Engineer: The target is the molecular chaperone DnaJ from Lachnospiraceae, possibly a single domain of it: MGKCFWCEGTGKFKKPRDEKKYSELFDRYDAPGTLTMGECRKRALKEVGYDLVKCEHCNGTGIQKD

The starting nanobody, numbered sequentially along its chain: QVQLQESGGGLVQPGGSLRLSCAASGSTSNIQRMGWYRQAPGKQREQVATISIRGSPYYADSVKGRFTISRDNAKNTVYLQMNSLKPEDTAVYYCNARIMLRYGFFGESWGQGTQVTVSS

This is the structural model for those sequences.
């Protein structure tokens, strides 16, 4: 019940445009251990930009399968 | 898949030293950060020290100056040198690896834990 964790209910992934830079930024945000991995991802994606691809986890529905 | 094998725990007196090791095997090319967490009875698991694939370390305030994390990239192994140990450091120490997955997600792998006991 509820929104798909991976796509936040949209049915699509935010795929980073630059995975190398994304990884470096994610690691920088993650290093202190004060942010969730979700928050680290959000901040890193904002900086590098992303493309939307179909969410494989919910098959595009945006609804969490249980 | 990444498997983590820990070693080096034990019983020491206050002020003593221990060196923990954690060897990663399996699909290790996507490991981005490895480190150590600990959990004392009745407490939440907490980050102790981590090190990035590029060698940048991070330490919790409670262990700075006493613990040193290092990484052998060729062996995918991290070490935690623990000096000036205190009874408050008593915990199960877990190795952790952060692994980059498809579409920029990260997954985790955990070791089984190794007991560190600091007692006079």

Analyst: All structures and binding effects here are computed, not measured.

Engineer: What's the binding verdict on R54Q+G104S+E108Y?

Analyst: Unfavorable: weaker predicted binding. In the starting binder, Arg54 in CDR2 forms a salt bridge with target Glu24, which neutral glutamine cannot do. In CDR3, the Gly104 backbone hydrogen-bonds to target Tyr22 and Arg41, while Glu108 only grazes target Met37. The variant has no reliable pose, so its new contacts are unknown.

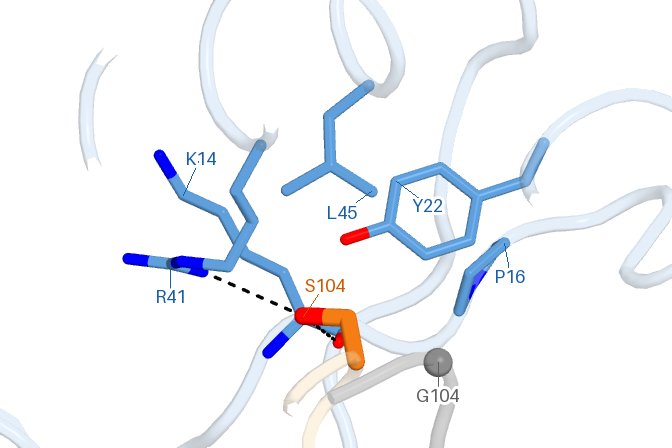
G104S near target Tyr22 and Arg41, with the old side chain gray, the new one orange and target residues blue. Only one of the repeated predictions is pictured each time, with dashes for its possible hydrogen bonds; a bond that most other predictions lack is treated as absent in the text.

Engineer: How does Y58L+G104W+F106H alter the interaction?

Analyst: It is predicted to diminish, with no dependable pose. The binder's Tyr58, in CDR2, rests on target Ala31 and Pro32 and hydrogen-bonds to the latter's backbone, a bond leucine's side chain cannot make. Tryptophan may crowd position 104, and histidine is a more polar partner for target Phe26 than Phe106 is.

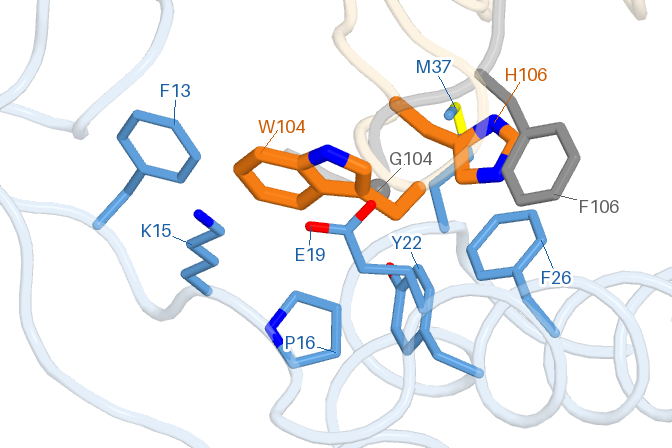
G104W and F106H near target Tyr22, Phe26 and Met37.

Engineer: Up, down or flat after R33L+R98I+F105L?

Analyst: Down, in the prediction. The binder's Arg33 in CDR1 and Arg98 in CDR3 pair with Asp27 and Asp30 on a target helix, and Phe105 lies against target Phe13 and Arg41. The variant's placement is uncertain, but it removes two charges and an aromatic ring, any of which could matter.

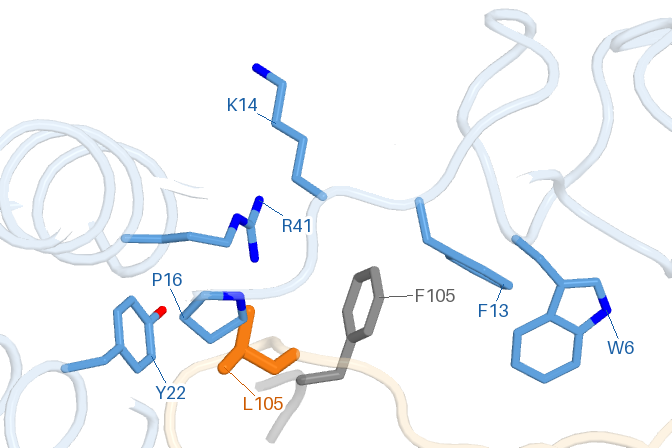
F105L near target Phe13 and Arg41.

Engineer: Does Y58V+Y103R+G104K reduce affinity?

Analyst: Yes, predicted affinity falls. The binder's Tyr103, in CDR3, lies on the target's strand residues Phe13, Lys15 and Val53. It also hydrogen-bonds to target Glu56 and, through its backbone, to Arg41. No clear pose emerges, but new positive charges near that lysine and arginine may be repelled, and valine lacks Tyr58's ring and hydroxyl.

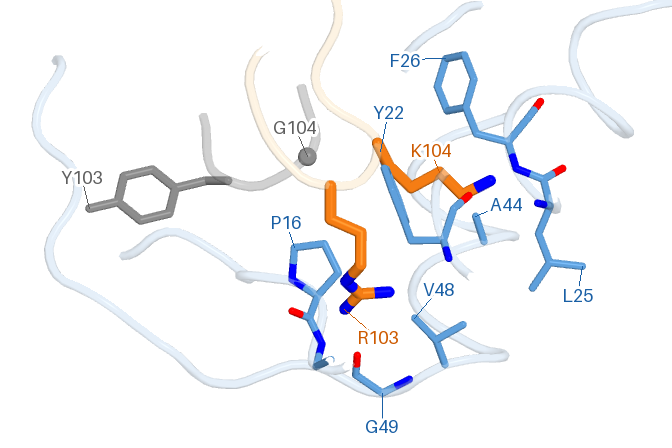
Y103R and G104K laid onto the earlier pose, near target Pro16, Tyr22 and Phe26.

Engineer: Is G104R+F105I+F106W an upgrade?

Analyst: No, a predicted downgrade, without a trustworthy pose. This binder stretch normally meets target Tyr22, Arg41, Phe13 and Phe26. A long charged side chain, a branched one and a larger ring may together spoil that fit.

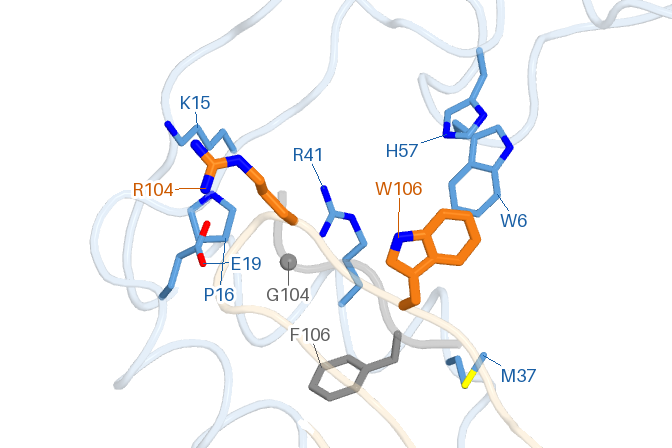
G104R and F106W laid onto the earlier pose, near target Glu19, Met37 and Arg41.

Engineer: What's the verdict on R54K+Y58H+R102E?

Analyst: Unfavorable: binding is expected to weaken. The binder's Arg102, in CDR3, forms a salt bridge with Glu56 in a target loop, so glutamate would set like charges together. Lys54 keeps its charge and His58 keeps a ring, making the reversal a plausible culprit, though the unsettled pose cannot confirm it.

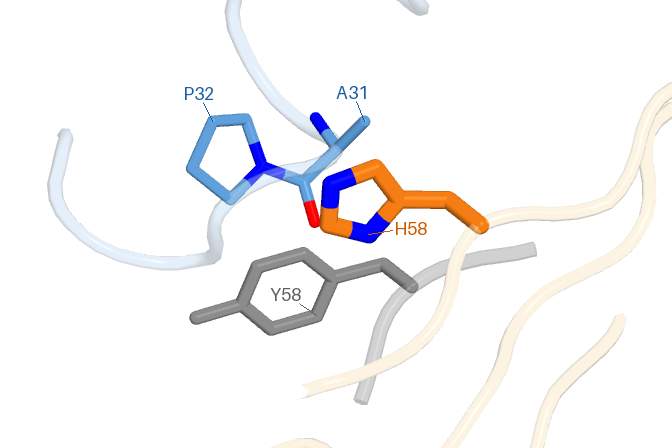
Y58H near target Ala31 and Pro32.

Engineer: How does R33Y+Y58V+Y103F alter the interaction?

Analyst: It is greatly diminished in the prediction. The binder gives up the charge that pairs with target Asp27 and the hydroxyls available to target Pro32 and Glu56. Those losses may add up, but the variant can't be placed with confidence.

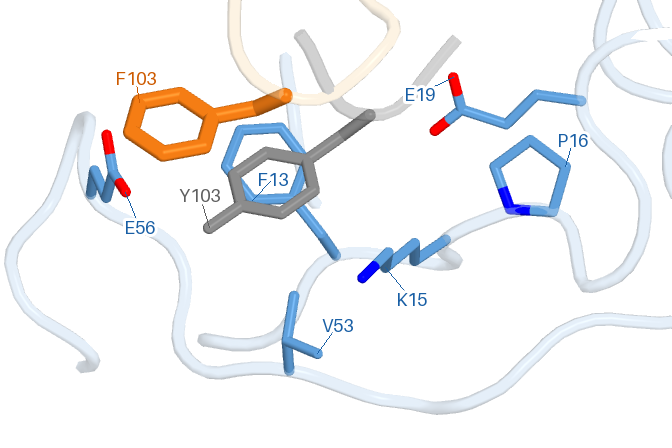
Y103F laid onto the earlier pose, near target Phe13, Lys15, Val53 and Glu56.

Engineer: Up, down or flat after R102K+Y103I+F105H?

Analyst: Down, as computed, with the pose unresolved. Lysine could still pair with target Glu56. However, both binder rings lying on target Phe13 are replaced, one by a branched side chain and one by a smaller, polar ring, which may cover it less well.

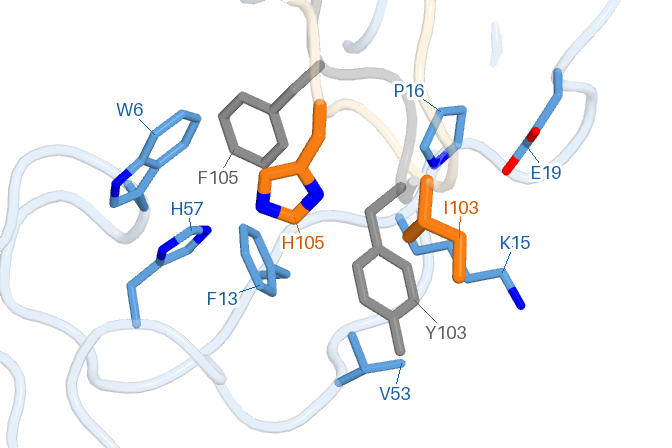
Y103I and F105H laid onto the earlier pose, near target Phe13, Lys15 and Val53.

Engineer: Does R54V+Y103F+F105M reduce affinity?

Analyst: Yes, modelled affinity drops. Valine cannot form the salt bridge to target Glu24, phenylalanine lacks Tyr103's hydroxyl, and methionine offers target Phe13 no flat face. Without a firm pose, I can't say which matters most.

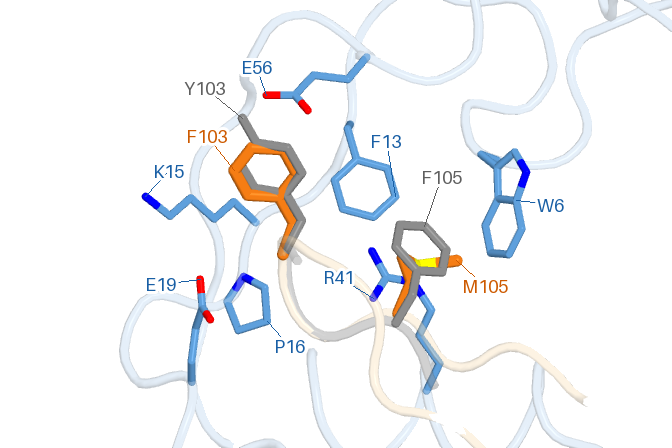
Y103F and F105M near target Phe13, Lys15 and Arg41.

Engineer: Is Y58H+R98H+G107T an upgrade?

Analyst: Yes, a predicted upgrade, and it becomes the best design so far. The binder's His58 still rests on target Ala31 and Pro32, but hydrogen-bonds to the backbone of Ala31 instead of Pro32. His98 trades the salt bridge with target Asp30 for a hydrogen bond and stays against Met37. Thr107 brushes target Met37, where glycine had no steady contact.

Elsewhere, binder Arg33 swaps its salt bridge from target Asp27 to Asp30, whose backbone it also bonds. Framework Thr50 gains a hydrogen bond to the backbone of target Ala31, and Tyr103 loses its bond to target Glu56. The fit around that helix end may be better, but no single mutation can take the credit.

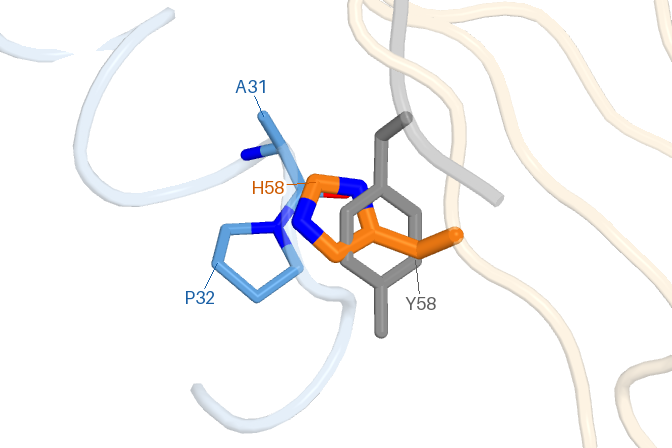
Y58H beside target Ala31 and Pro32.

Engineer: With those three carried forward, what's the verdict on R33L+M100R+F105N?

Analyst: Unfavorable: much weaker predicted binding, and no credible pose. Leucine cannot keep Arg33's salt bridge with target Asp30. The binder's Met100, in CDR3, now lies on target Tyr22 and Phe26, and Phe105 on target Phe13, so charged and polar replacements probably suit those aromatic surfaces poorly.

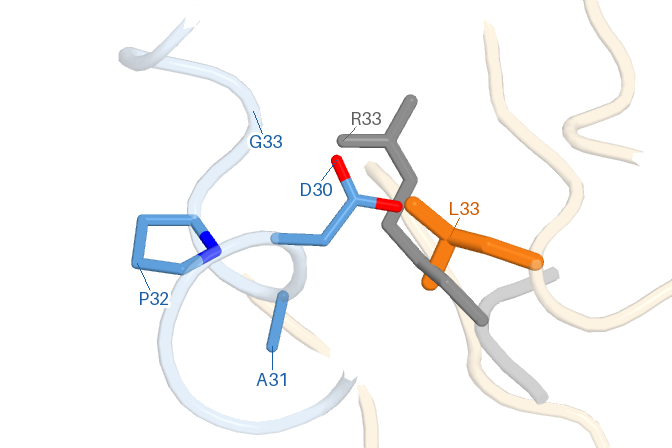
R33L near target Asp30 and Ala31.

Engineer: How does R33L+M100R+G104D alter the interaction?

Analyst: It is predicted to diminish sharply, again with no settled pose. Phe105 stays this time, which casts suspicion on the shared R33L and M100R. But aspartate could also disturb the binder's backbone bonds to target Tyr22 and Arg41.

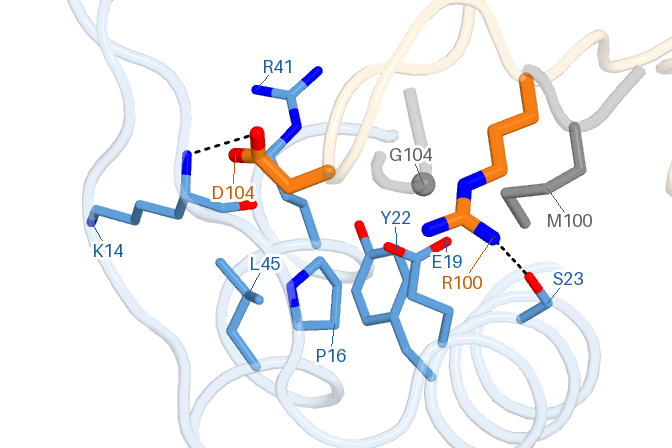
G104D and M100R near target Tyr22, Ser23 and Arg41.

Engineer: Up, down or flat after I53V+Y103A+G104N?

Analyst: Down, by prediction. In CDR2, Ile53 touches target Asp27 and bonds to it through the backbone, whereas Val53 holds no steady contact. Ala103 loses the tyrosine's contacts with target Phe13, Lys15 and Arg41. Asn104 leans on target Tyr22 but lacks both of glycine's backbone bonds.

Binder Met100 also leaves target Tyr22 and Phe26, and Phe105 leaves target Arg41. A new bond from binder Tyr37 to the backbone of target Gly33 apparently doesn't compensate. This suggests CDR3 needs glycine's small size or flexibility to sit closely, though the alanine may contribute too.

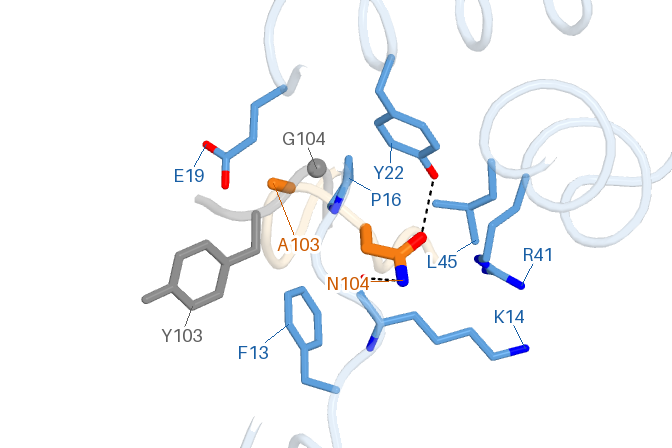
G104N and Y103A near target Phe13, Tyr22 and Arg41.

Engineer: Does R54K+Y103F+G104T reduce affinity?

Analyst: Yes, predicted affinity falls steeply. Lysine retains the charge of binder Arg54, now paired with target Asp27, and phenylalanine retains the ring on target Phe13 and Lys15. Branched threonine in place of glycine is the most drastic change, but the pose is too uncertain to assign blame.

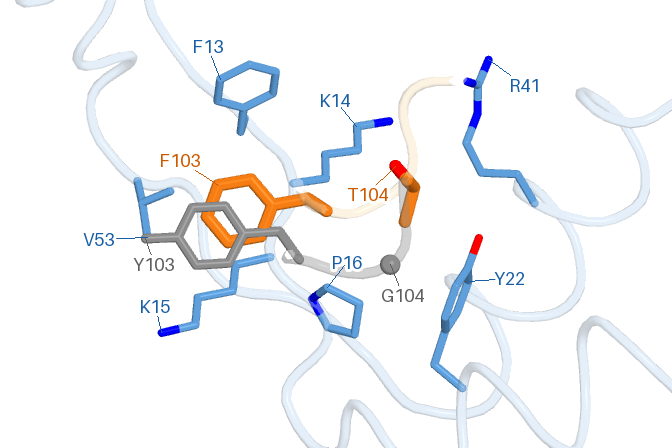
Y103F and G104T near target Phe13, Lys15, Tyr22 and Arg41.

Engineer: Is S52D+Y103S+G104I an upgrade?

Analyst: No, a large predicted downgrade, with no convincing pose. The binder's Ser52, in CDR2, skims target Asp27 and Ala31, so aspartate may bring two acids together. Ser103 has no ring for target Phe13, and Ile104 adds bulk where the backbone approaches target Tyr22 and Arg41.

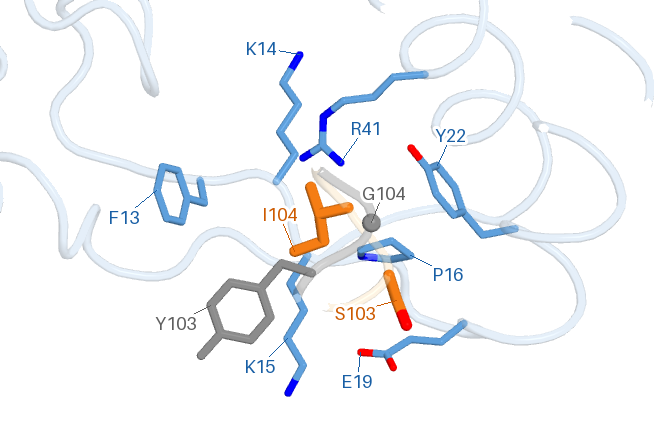
Y103S and G104I laid onto the earlier pose, near target Phe13, Tyr22 and Arg41.

Engineer: What's the verdict on R33Y+I53R+F106I?

Analyst: Unfavorable: far weaker computed binding. Tyrosine removes the charge facing target Asp30, and isoleucine replaces a binder ring nestled against target Phe26, Met37, Gly38 and Arg41. Arg53 might in principle pair with target Asp27, but no reliable pose supports that.

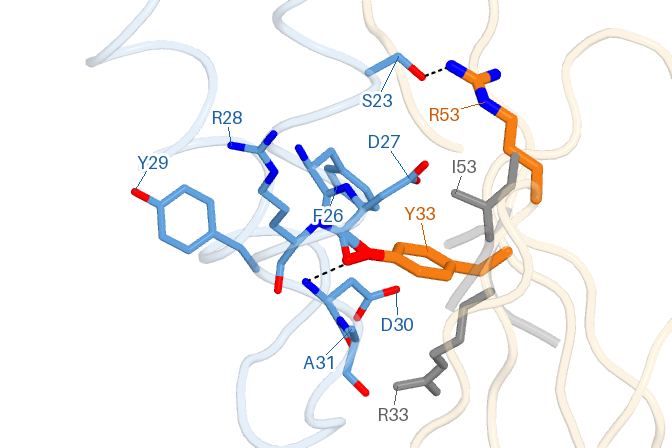
R33Y and I53R near target Asp27, Asp30 and Ala31.

Engineer: How does R54H+H58L+F105I alter the interaction?

Analyst: It is expected to diminish, and the pose is doubtful. Mostly neutral histidine is a poor substitute in the salt bridge to target Asp27. Leucine's side chain cannot hydrogen-bond to target Ala31, and isoleucine may lie less neatly on target Phe13 and Arg41.

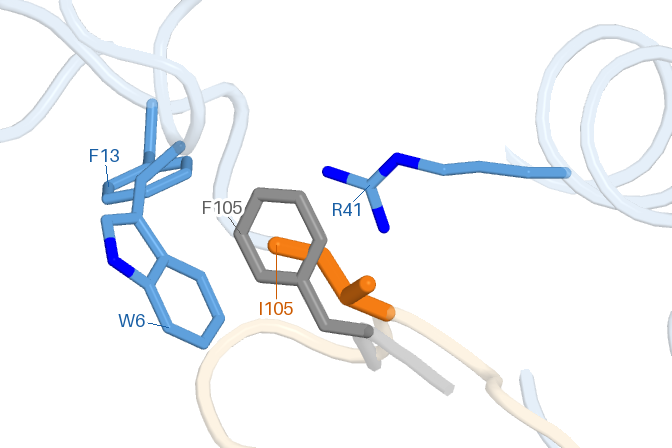
F105I near target Phe13 and Arg41.

Engineer: Up, down or flat after Q32D+R54Y+H58Y?

Analyst: Far down, in the prediction. The binder's Gln32, in CDR1, lightly touches target Ser23 and Asp27. Adding an acid there while removing Arg54's charge probably disfavors the acidic helix. Restoring Tyr58 may also matter, but no dependable pose shows how.

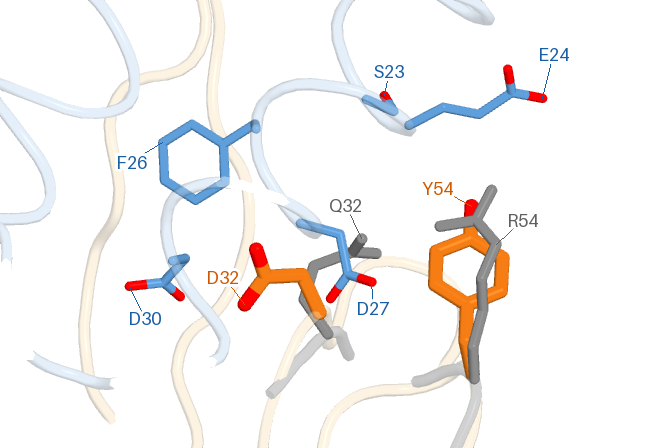
R54Y and Q32D laid onto the earlier pose, near target Ser23, Glu24 and Asp27.

Engineer: Does I53V+H98F+F105Y reduce affinity?

Analyst: No, predicted affinity rises greatly, making this the best design so far. The binder's Tyr105 keeps the ring contacts with target Phe13 and Arg41 and adds a hydrogen bond to the backbone of Lys14, presumably through its hydroxyl. Phe98 gives up the bond to target Asp30 but stays on Met37, a suitably nonpolar partner. Val53 only grazes target Asp27 and Asp30, losing isoleucine's backbone bond.

The pose also shifts. Binder Arg33 gains contact with target Met37 and a bond to the backbone of Leu35, and His58 reaches target Gly33. Arg33 loses its hold on target Ala31 and the Asp30 backbone, and Thr50 loses its bond to Ala31. Tyr105 and Phe98 are plausible contributors, but neither is tested alone.

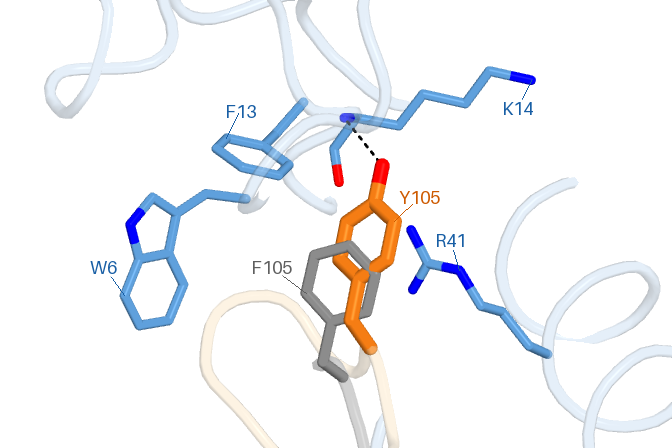
F105Y near target Phe13, Lys14 and Arg41.

Engineer: Which design is best overall?

Analyst: That one, with I53V+Y58H+R98F+F105Y+G107T relative to the start. Its predicted binding is far better, though the modelled interface is only moderately certain.

Its sequence is: QVQLQESGGGLVQPGGSLRLSCAASGSTSNIQRMGWYRQAPGKQREQVATISVRGSPHYADSVKGRFTISRDNAKNTVYLQMNSLKPEDTAVYYCNAFIMLRYGYFTESWGQGTQVTVSS

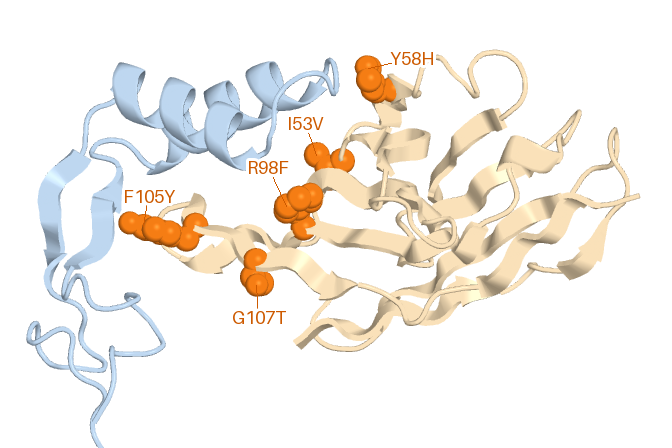
The final complex, with the target pale blue, the binder pale orange and side chains that differ from the start as orange spheres.

Engineer: What does this target want from a binder?

Analyst: The predictions favor a CDR3 with aromatic rings around a glycine. Tyr103 and Tyr105 cover target Phe13, with Tyr105 also bonding to the target backbone, while Gly104 bonds to target Tyr22 and Arg41. Nonpolar Phe98 and Phe106 meet target Met37, and Met100 meets target Phe26. Binder arginines at 33, 54 and 102 pair with target Asp30, Asp27 and Glu56, and His58 sits against the target loop at Gly33.

They disfavor replacing Gly104, removing the rings at 103, 105 or 106, giving up those three arginines, or adding acids near the target's own. Every variant changes several residues, and most lack a reliable pose, so these preferences are inferred from combinations.